Substitutions in a minibinder against basic blue protein

The target is basic blue protein from Pentapetalae.

Target sequence: MPSQGRGSATKALAMSAILLVSLTLHLKTAQAIDYVVGDAEGWTFTSEGWGKGKTFKAGDNLIFKYDNQLHNVAIVDANTYNTCKIPPGTKSSTSGNDKIALKEGTNYFVCTILGHCDAGVRLRVTAS

Starting binder sequence: DIYAELLEQFKEMSDEEFGEVVEKFAREYREAKRAGKADRELRELEKFFRYQYFKRTGREFDFQ

A model of the two together, with the target as the first chain:
């Protein structure tokens, strides 16, 4: 029975769908925020405390800026983050300028160079 | 690795000994800066000491 629904009702449904799509696109594009980890200091020994007081959403981006001869960036799990015992073969970026989108939940980042994670080159960010 | 070794040594220090190490590093760091010899590795070491001092004391040390 939903064949054409009296032109008027069909137009109302189409307009509602267009509005919903437009609002959804607007909210997605309006919500993405780029954060430079560590602000002016970058990704370094002062990074662990940087996220305090910030509200993060899934899809926001973290930008890691660093000297790639001194640091790298790896995405790790909670156990690796907490212990800084980094499994052999953990993949890392050494570009010196990485943009990483936050996933919903807690995201963990470390530098894999021996001693650096324990020394403060790590970051825990919860995105909702 | 120097950072891992320093962290282990810091754990064995009293607060007074830790403060003396930080003051000694600060003096040497400032001298290197004045002489134009504070390379990128020394500047990273300063960030390391600044964070460790903050973690232990709650205060930010001024290395400038």
């Amino acid at each position: 029975m939903p064949s054409q629904g009296r032109g008027s009702a069909t137009k109302a449904l189409a307009m509602s769908a267009i509005l919903l799509v437009s609002l959804t696109l607007h909210l997605k594009t309006a919500q993405a925020i780029d954060y430079v980890v560590g602000d002016a200091e970058g990704w370094t020994f002062t990074s662990e405390g940087w996220g305090k007081g910030k509200t993060f959403k899934a899809g926001d981006n973290l930008i890691f800026k660093y000297d790639n001869q001194l640091h790298n960036v790896a995405i790790v799990d909670a156990n690796t983050y907490n212990t800084c015992k980094i499994p052999p073969g953990t993949k890392s970026s050494t570009s010196g300028n990485d943009k990483i989108a936050l996933k919903e939940g807690t995201n963990y980042f470390v530098c894999t160079i021996l001693g650096h994670c324990d020394a403060g080159v790590r970051l825990r960010v919860t995105a909702s | 690795d120097i950072y891992a070794e320093l962290l282990e040594q810091f754990k064995e220090m009293s607060d007074e000994e830790f403060g003396e190490v930080v003051e000694k590093f600060a003096r040497e760091y400032r001298e290197a800066k004045r002489a134009g010899k504070a390379d990128r590795e020394l500047r990273e070491l300063e960030k390391f000491f600044r964070y460790q001092y903050f973690k232990r004391t709650g205060r930010e040390f001024d290395f400038q």

All structures here are predictions, and every binding outcome is computed from their interfaces rather than measured.

1. The first variant carries Glu41→His in helix 3 of the binder. The starting design has no reliably placed complex, so Glu41 has no assignable partners. Computed binding goes up sharply, and the variant becomes the parent sequence. His41 only grazes target Leu70, too little to explain the gain, although removing a negative charge may help.

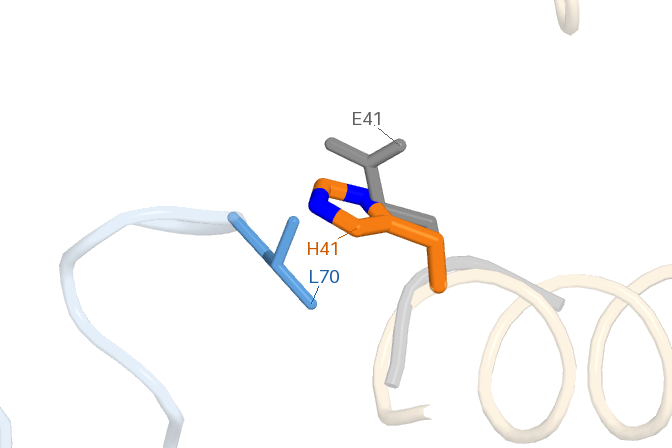
Glu41→His beside target Leu70, with the old side chain gray, the new one orange and target residues blue, as in all close-ups. Dashes in these pictures mark polar contacts in a single prediction; the text follows the consensus of the predictions, so the two can differ.

2. Asp1→Phe/Lys24→Glu/Phe49→Tyr alters the binder's N-terminus, helix 2 and helix 3. Asp1 rests on target Leu114 and hydrogen-bonds to target His116, while the other two have no persistent contacts. The combination is predicted to boost binding, and all three substitutions are retained. Phe1 gives up the hydrogen bond but stays on Leu114, and Glu24 and Tyr49 remain uninvolved. A better hydrophobic match to the leucine is plausible, though its contribution is not isolated.

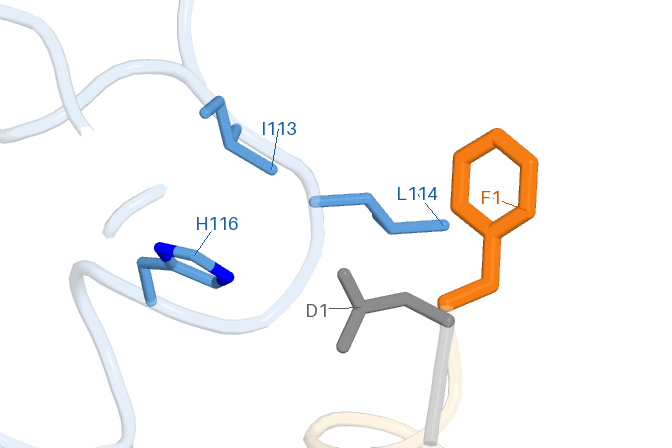
Asp1→Phe with target Ile113, Leu114 and His116.

3. In Tyr3→Asn/Glu44→Ile/Phe48→Leu, the helix 1 tyrosine being replaced lies against target Phe45 and His116. In helix 3, Glu44 hydrogen-bonds to target Thr44 and His71 and touches Leu70, while Phe48 meets target Phe45 and Ala119. Computed binding falls steeply, and the parent sequence stands. No dependable complex is predicted, perhaps because two aromatic rings and a hydrogen-bonding group vanish together.

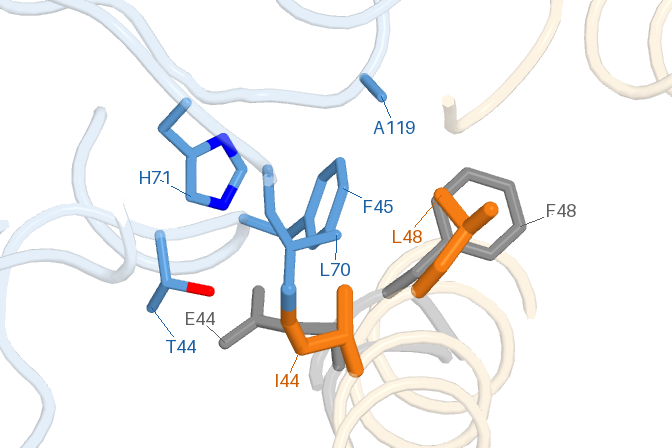
Glu44→Ile/Phe48→Leu with target Thr44, Phe45, Leu70, His71 and Ala119.

4. Leu7→Arg replaces a helix 1 residue that sits against target Asp118 and Ala119. This is predicted to diminish binding and is not kept. Arg7 touches the same two residues but forms no salt bridge with the aspartate, so it probably brings a charge, uncompensated, to a spot better suited to leucine.

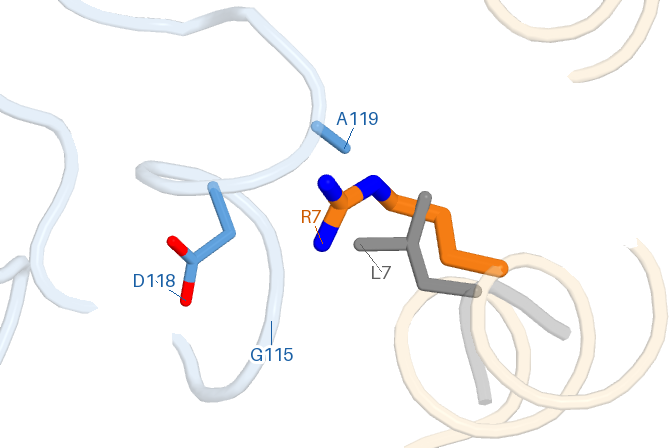
Leu7→Arg with target Gly115, Asp118 and Ala119.

5. Phe1→Trp/Arg50→Ile changes the terminal ring lying on target Leu114 and a helix 3 arginine that forms a salt bridge with target Glu41. Computed binding goes down markedly, and the variant is discarded. Trp1 scarcely reaches Leu114, Ile50 only brushes target Thr46, and binder Lys47 takes over the bridge to Glu41. That replacement seems insufficient, but either substitution could be behind the loss.

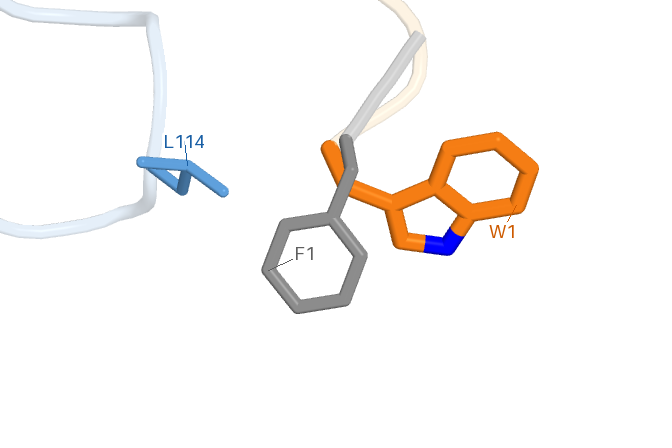
Phe1→Trp with target Leu114.

6. The next variant is Ala4→Met/Leu7→Glu/Arg40→Phe. In helix 1, Ala4 contacts target Leu114 and Leu7 contacts target Asp118 and Ala119. Arg40, in helix 3, has a salt bridge to target Asp67 and a hydrogen bond to target Gln69. The set is predicted to diminish binding greatly and is dropped. The binder has no convincing placement, possibly because Glu7 would face the like-charged Asp118 and phenylalanine can make neither of the arginine's polar bonds.

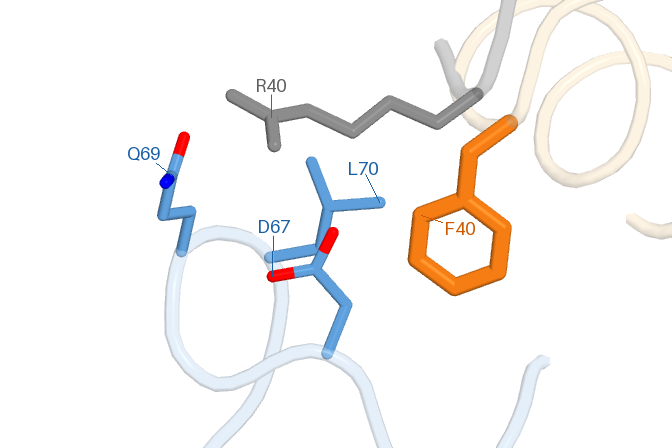
Arg40→Phe with target Asp67, Gln69 and Leu70.

7. Ala4→Val alone enlarges the small helix 1 side chain touching target Leu114. Computed binding goes up, making this the new parent sequence. Val4 keeps the contact, and binder Arg40 now also leans on target Leu70. The two added methyl groups probably fill the space beside Leu114 more completely.

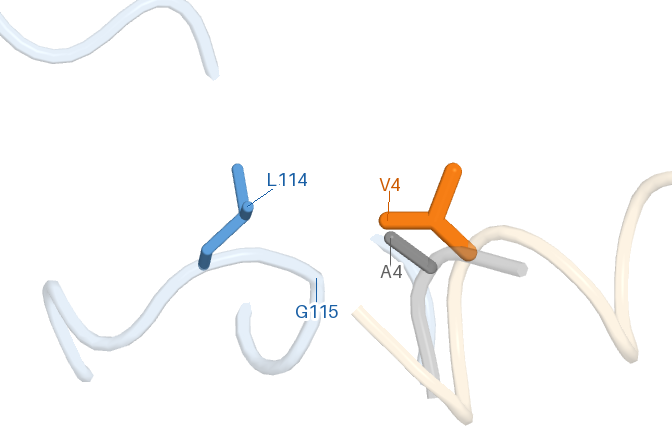
Ala4→Val with target Leu114 and Gly115.

8. Lys47→Ser/Tyr51→Trp affects successive turns of helix 3. Lys47 lies along target Thr44, and Tyr51 covers target Phe45, Thr46, Glu48 and Gly120, hydrogen-bonding to the glutamate. Computed binding drops substantially, so neither substitution is adopted. Ser47 hydrogen-bonds to Thr44, and binder Arg40 gains packing against target Asp67. Trp51 exchanges Gly120 for Gly49 and loses the bond to Glu48. The larger ring may fit poorly, or the long lysine side chain may be missed.

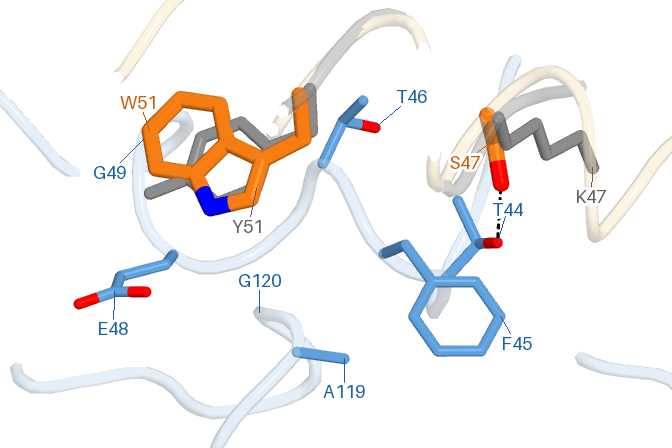
Lys47→Ser/Tyr51→Trp with target Thr44, Phe45, Thr46, Glu48, Gly49, Ala119 and Gly120.

9. Three helix 3 residues change in Lys47→Arg/Phe48→Ile/Arg50→Leu. On the target, Lys47 touches Thr44, Phe48 touches Phe45 and Ala119, and Arg50 pairs with Glu41. The variant is predicted to diminish binding severely and is set aside. Its position on the target is uncertain, and the combined removal of an aromatic ring and a salt-bridging arginine is a likely cause.

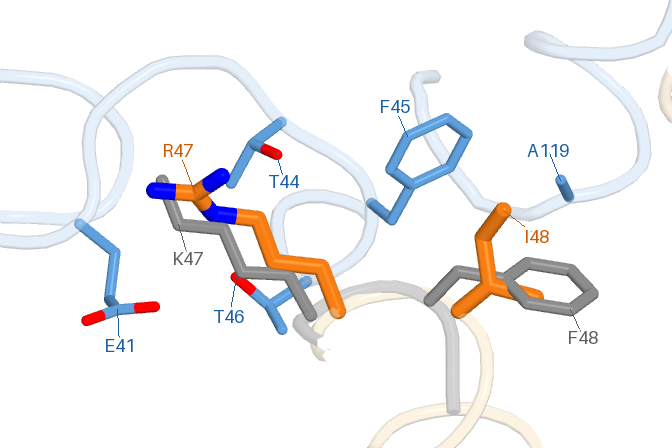
Lys47→Arg/Phe48→Ile overlaid on the parent's pose, with target Glu41, Thr44, Phe45, Thr46 and Ala119.

10. Leu7→Asp/Arg40→Phe/Phe48→Tyr spans helices 1 and 3. Leu7 adjoins target Asp118 and Ala119, Arg40 engages target Asp67, Gln69 and Leu70, and Phe48 rests on target Phe45 and Ala119. A large fall in computed binding leaves the parent sequence in place. No reliable arrangement emerges. As in variant 6, an acid near Asp118 accompanies the loss of Arg40, so the result says little about tyrosine at binder position 48.

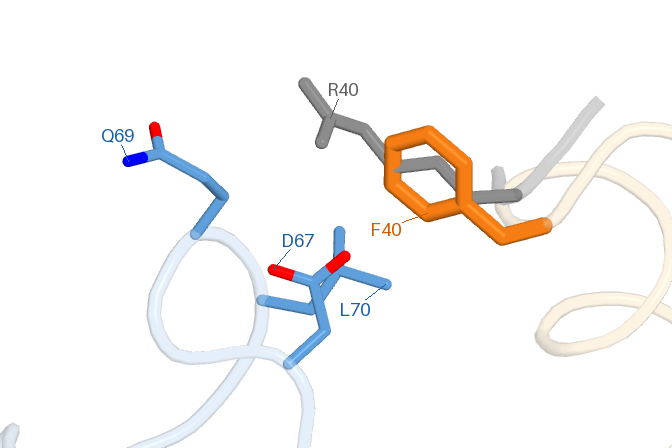
Arg40→Phe with target Asp67, Gln69 and Leu70.

11. Arg40→Lys/Glu44→Ile replaces two polar residues of helix 3. Arg40 bonds to target Asp67 and Gln69, Glu44 bonds to target Thr44 and His71, and both touch target Leu70. Computed binding goes far down, and the pair is not carried forward. Lys40 preserves only the salt bridge to Asp67, while Ile44 lies against target Phe45 and Leu70. Charge pairing and nonpolar contact apparently cannot compensate for the hydrogen bonds lost at these two positions.

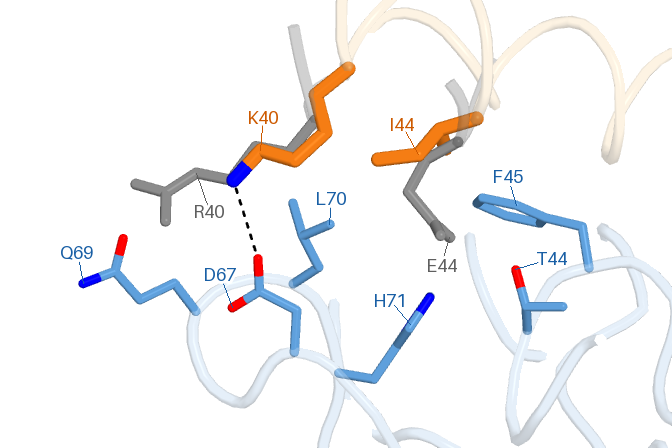
Arg40→Lys/Glu44→Ile with target Thr44, Phe45, Asp67, Gln69, Leu70 and His71.

12. Tyr51→Ala/Lys55→Arg lies toward the end of helix 3. Tyr51 spreads over target Phe45, Thr46, Glu48 and Gly120 and hydrogen-bonds to Glu48, whereas Lys55 has no lasting partner. Together they are predicted to boost binding, and both enter the parent sequence. Ala51 retains contact with Phe45 and Thr46. Arg55 forms a salt bridge with target Glu48, hydrogen-bonds to the backbone of Asp118 and touches Ala119, despite the nearby positive charge of target Arg122. Binder Glu44 also gains packing against target Phe45 and His71. Removing the ring may make room for the arginine and let the helix settle closer, though neither substitution is tested alone.

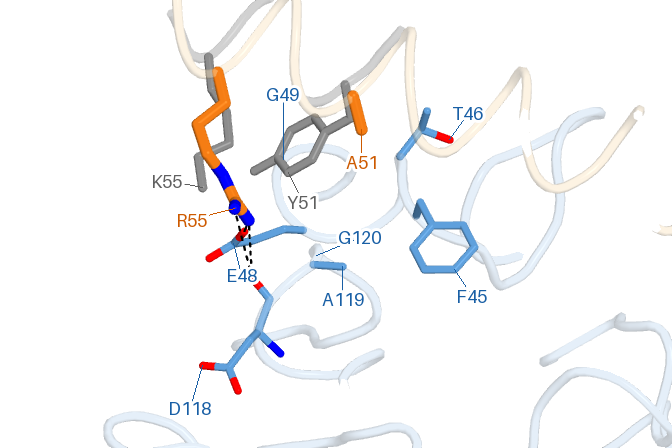
Tyr51→Ala/Lys55→Arg with target Phe45, Thr46, Glu48, Gly49, Asp118, Ala119 and Gly120.

13. Phe48→Ile, now on its own, removes the helix 3 ring that contacts target Phe45 and Ala119. Computed binding goes down sharply, and phenylalanine is retained. Ile48 reaches only Phe45, and binder Phe1, Tyr3 and Leu7 lose their respective contacts with target Leu114, His116 and Asp118. The ring thus appears to help seat the binder's first helix as well, which a shorter, branched side chain fails to do.

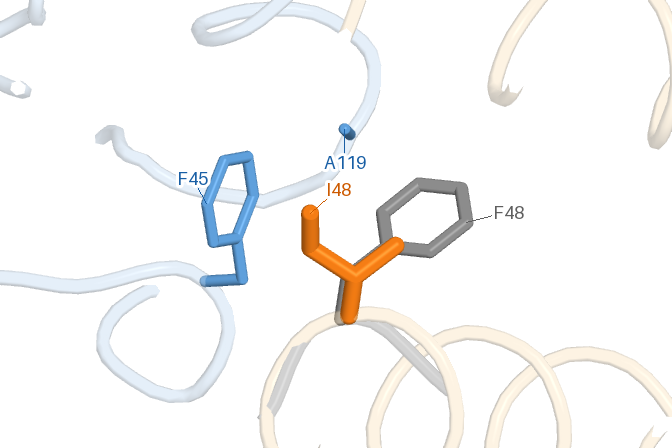
Phe48→Ile with target Phe45 and Ala119.

14. Tyr3→Trp enlarges the helix 1 ring lying against target Phe45 and His116. The substitution is predicted to diminish binding, so the parent sequence is unchanged. Trp3 keeps both contacts and even adds a hydrogen bond to His116. The contacts therefore do not explain the decline, although the bulkier ring may be harder to accommodate.

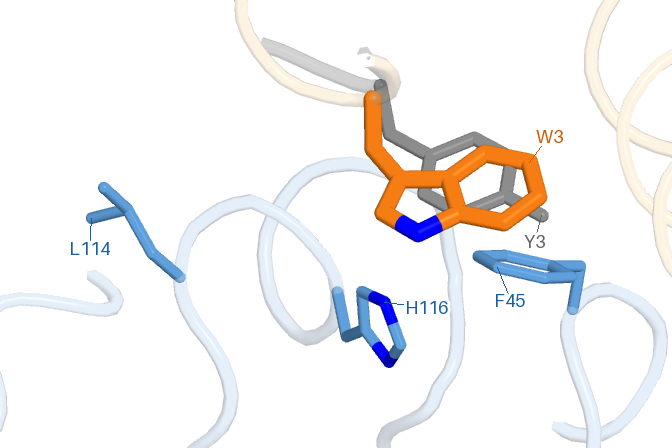
Tyr3→Trp with target Phe45, Leu114 and His116.

15. Leu7→Ala/Glu44→Lys/Arg55→Ser involves both contacting helices. Leu7 meets target Asp118 and Ala119, Glu44 sits among target Thr44, Phe45, Leu70 and His71, and Arg55 links target Glu48 to Asp118 and Ala119. Computed binding plunges, and the variant is abandoned. No well-defined complex remains. Shortening two side chains and replacing a hydrogen-bond acceptor with a positively charged donor probably disrupts several sites at once.

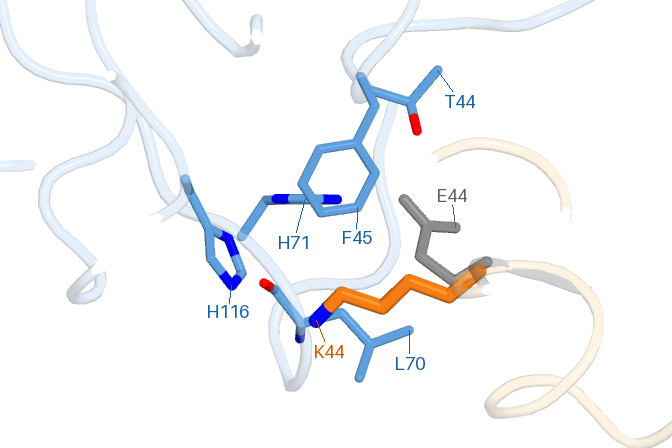
Glu44→Lys overlaid on the parent's pose, with target Thr44, Phe45, Leu70, His71 and His116.

16. Gln52→Asn shortens a helix 3 side chain that hydrogen-bonds to the backbone of target Ala119. Computed binding goes down, and glutamine stays. Asn52 hardly contacts Ala119. Binder Arg55 shifts its backbone bond from target Asp118 to Ala119 and moves away from Arg122, while binder Arg40 gains packing on target Gln69. One methylene shorter, the amide seems unable to reach its partner, and these adjustments do not offset the loss.

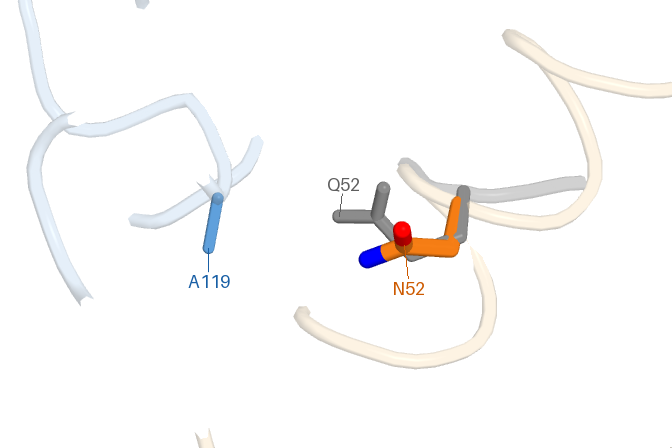
Gln52→Asn with target Ala119.

17. Glu44→Gln neutralizes the helix 3 residue that hydrogen-bonds to target Thr44 and His71 and fits against Phe45, Leu70 and His71. It is predicted to diminish binding and is not adopted. Gln44 keeps both hydrogen bonds but packs only against Leu70, and binder Lys47 gains a salt bridge to target Glu41. A charged carboxylate may accept stronger hydrogen bonds and sit more snugly than the amide.

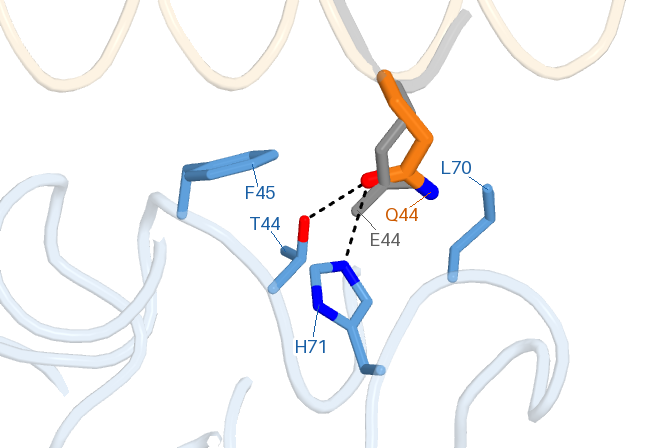
Glu44→Gln with target Thr44, Phe45, Leu70 and His71.

18. Glu44→Ser places a small hydroxyl side chain at the same helix 3 site, where the glutamate contacts target Thr44, Phe45, Leu70 and His71. Here computed binding goes down, and the parent sequence is kept. Ser44 makes neither hydrogen bond and only skims Phe45 and Leu70. Taken with the glutamine result, this suggests that both length and charge matter.

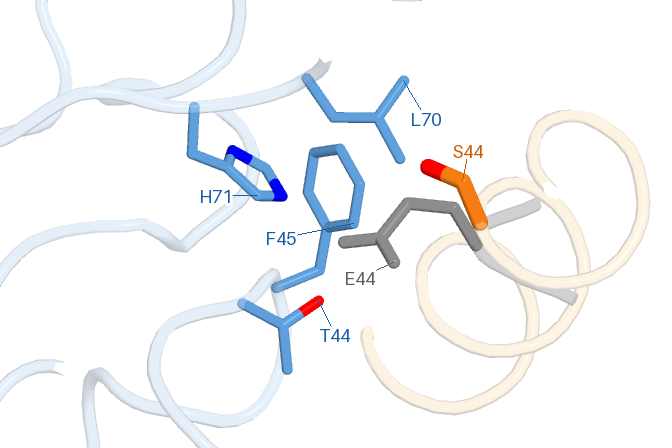
Glu44→Ser with target Thr44, Phe45, Leu70 and His71.

The best design overall is variant 12, which carries Asp1→Phe/Ala4→Val/Lys24→Glu/Glu41→His/Phe49→Tyr/Tyr51→Ala/Lys55→Arg. Its computed binding is far above that of the starting design, and its interface is predicted with confidence.

Final binder sequence: FIYVELLEQFKEMSDEEFGEVVEEFAREYREAKRAGKADRHLRELEKFYRAQYFRRTGREFDFQ

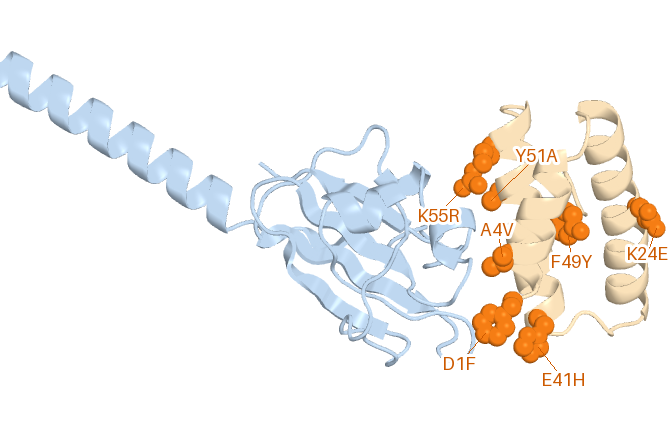
The final complex, with the target pale blue, the binder pale orange and side chains that differ from the start shown as orange spheres.

The predictions favor a binder that covers target Phe45, Leu114, His116 and Ala119 with well-fitted aromatic and aliphatic side chains. Binder Phe48 has the strongest single-substitution support, with Tyr3, Val4 and Leu7 each preferred to the alternative tested alone and Phe1 adding contact with Leu114. Among polar residues, the predictions favor binder Glu44 for target Thr44 and His71, and Gln52 for the backbone of target Ala119. They also favor binder arginines at 40, 50 and 55, facing target Asp67, Glu41 and Glu48 respectively, along with Lys47 on target Thr44 and a small residue at 51, although this evidence comes from combined substitutions. Histidine is preferred to glutamate at binder position 41, despite making no firm contact. In the binder, the predictions disfavor a charge at 7, isoleucine at 48, a shortened or neutral side chain at 44, a shorter amide at 52, and tryptophan at 3 or, less certainly, at 1 and 51.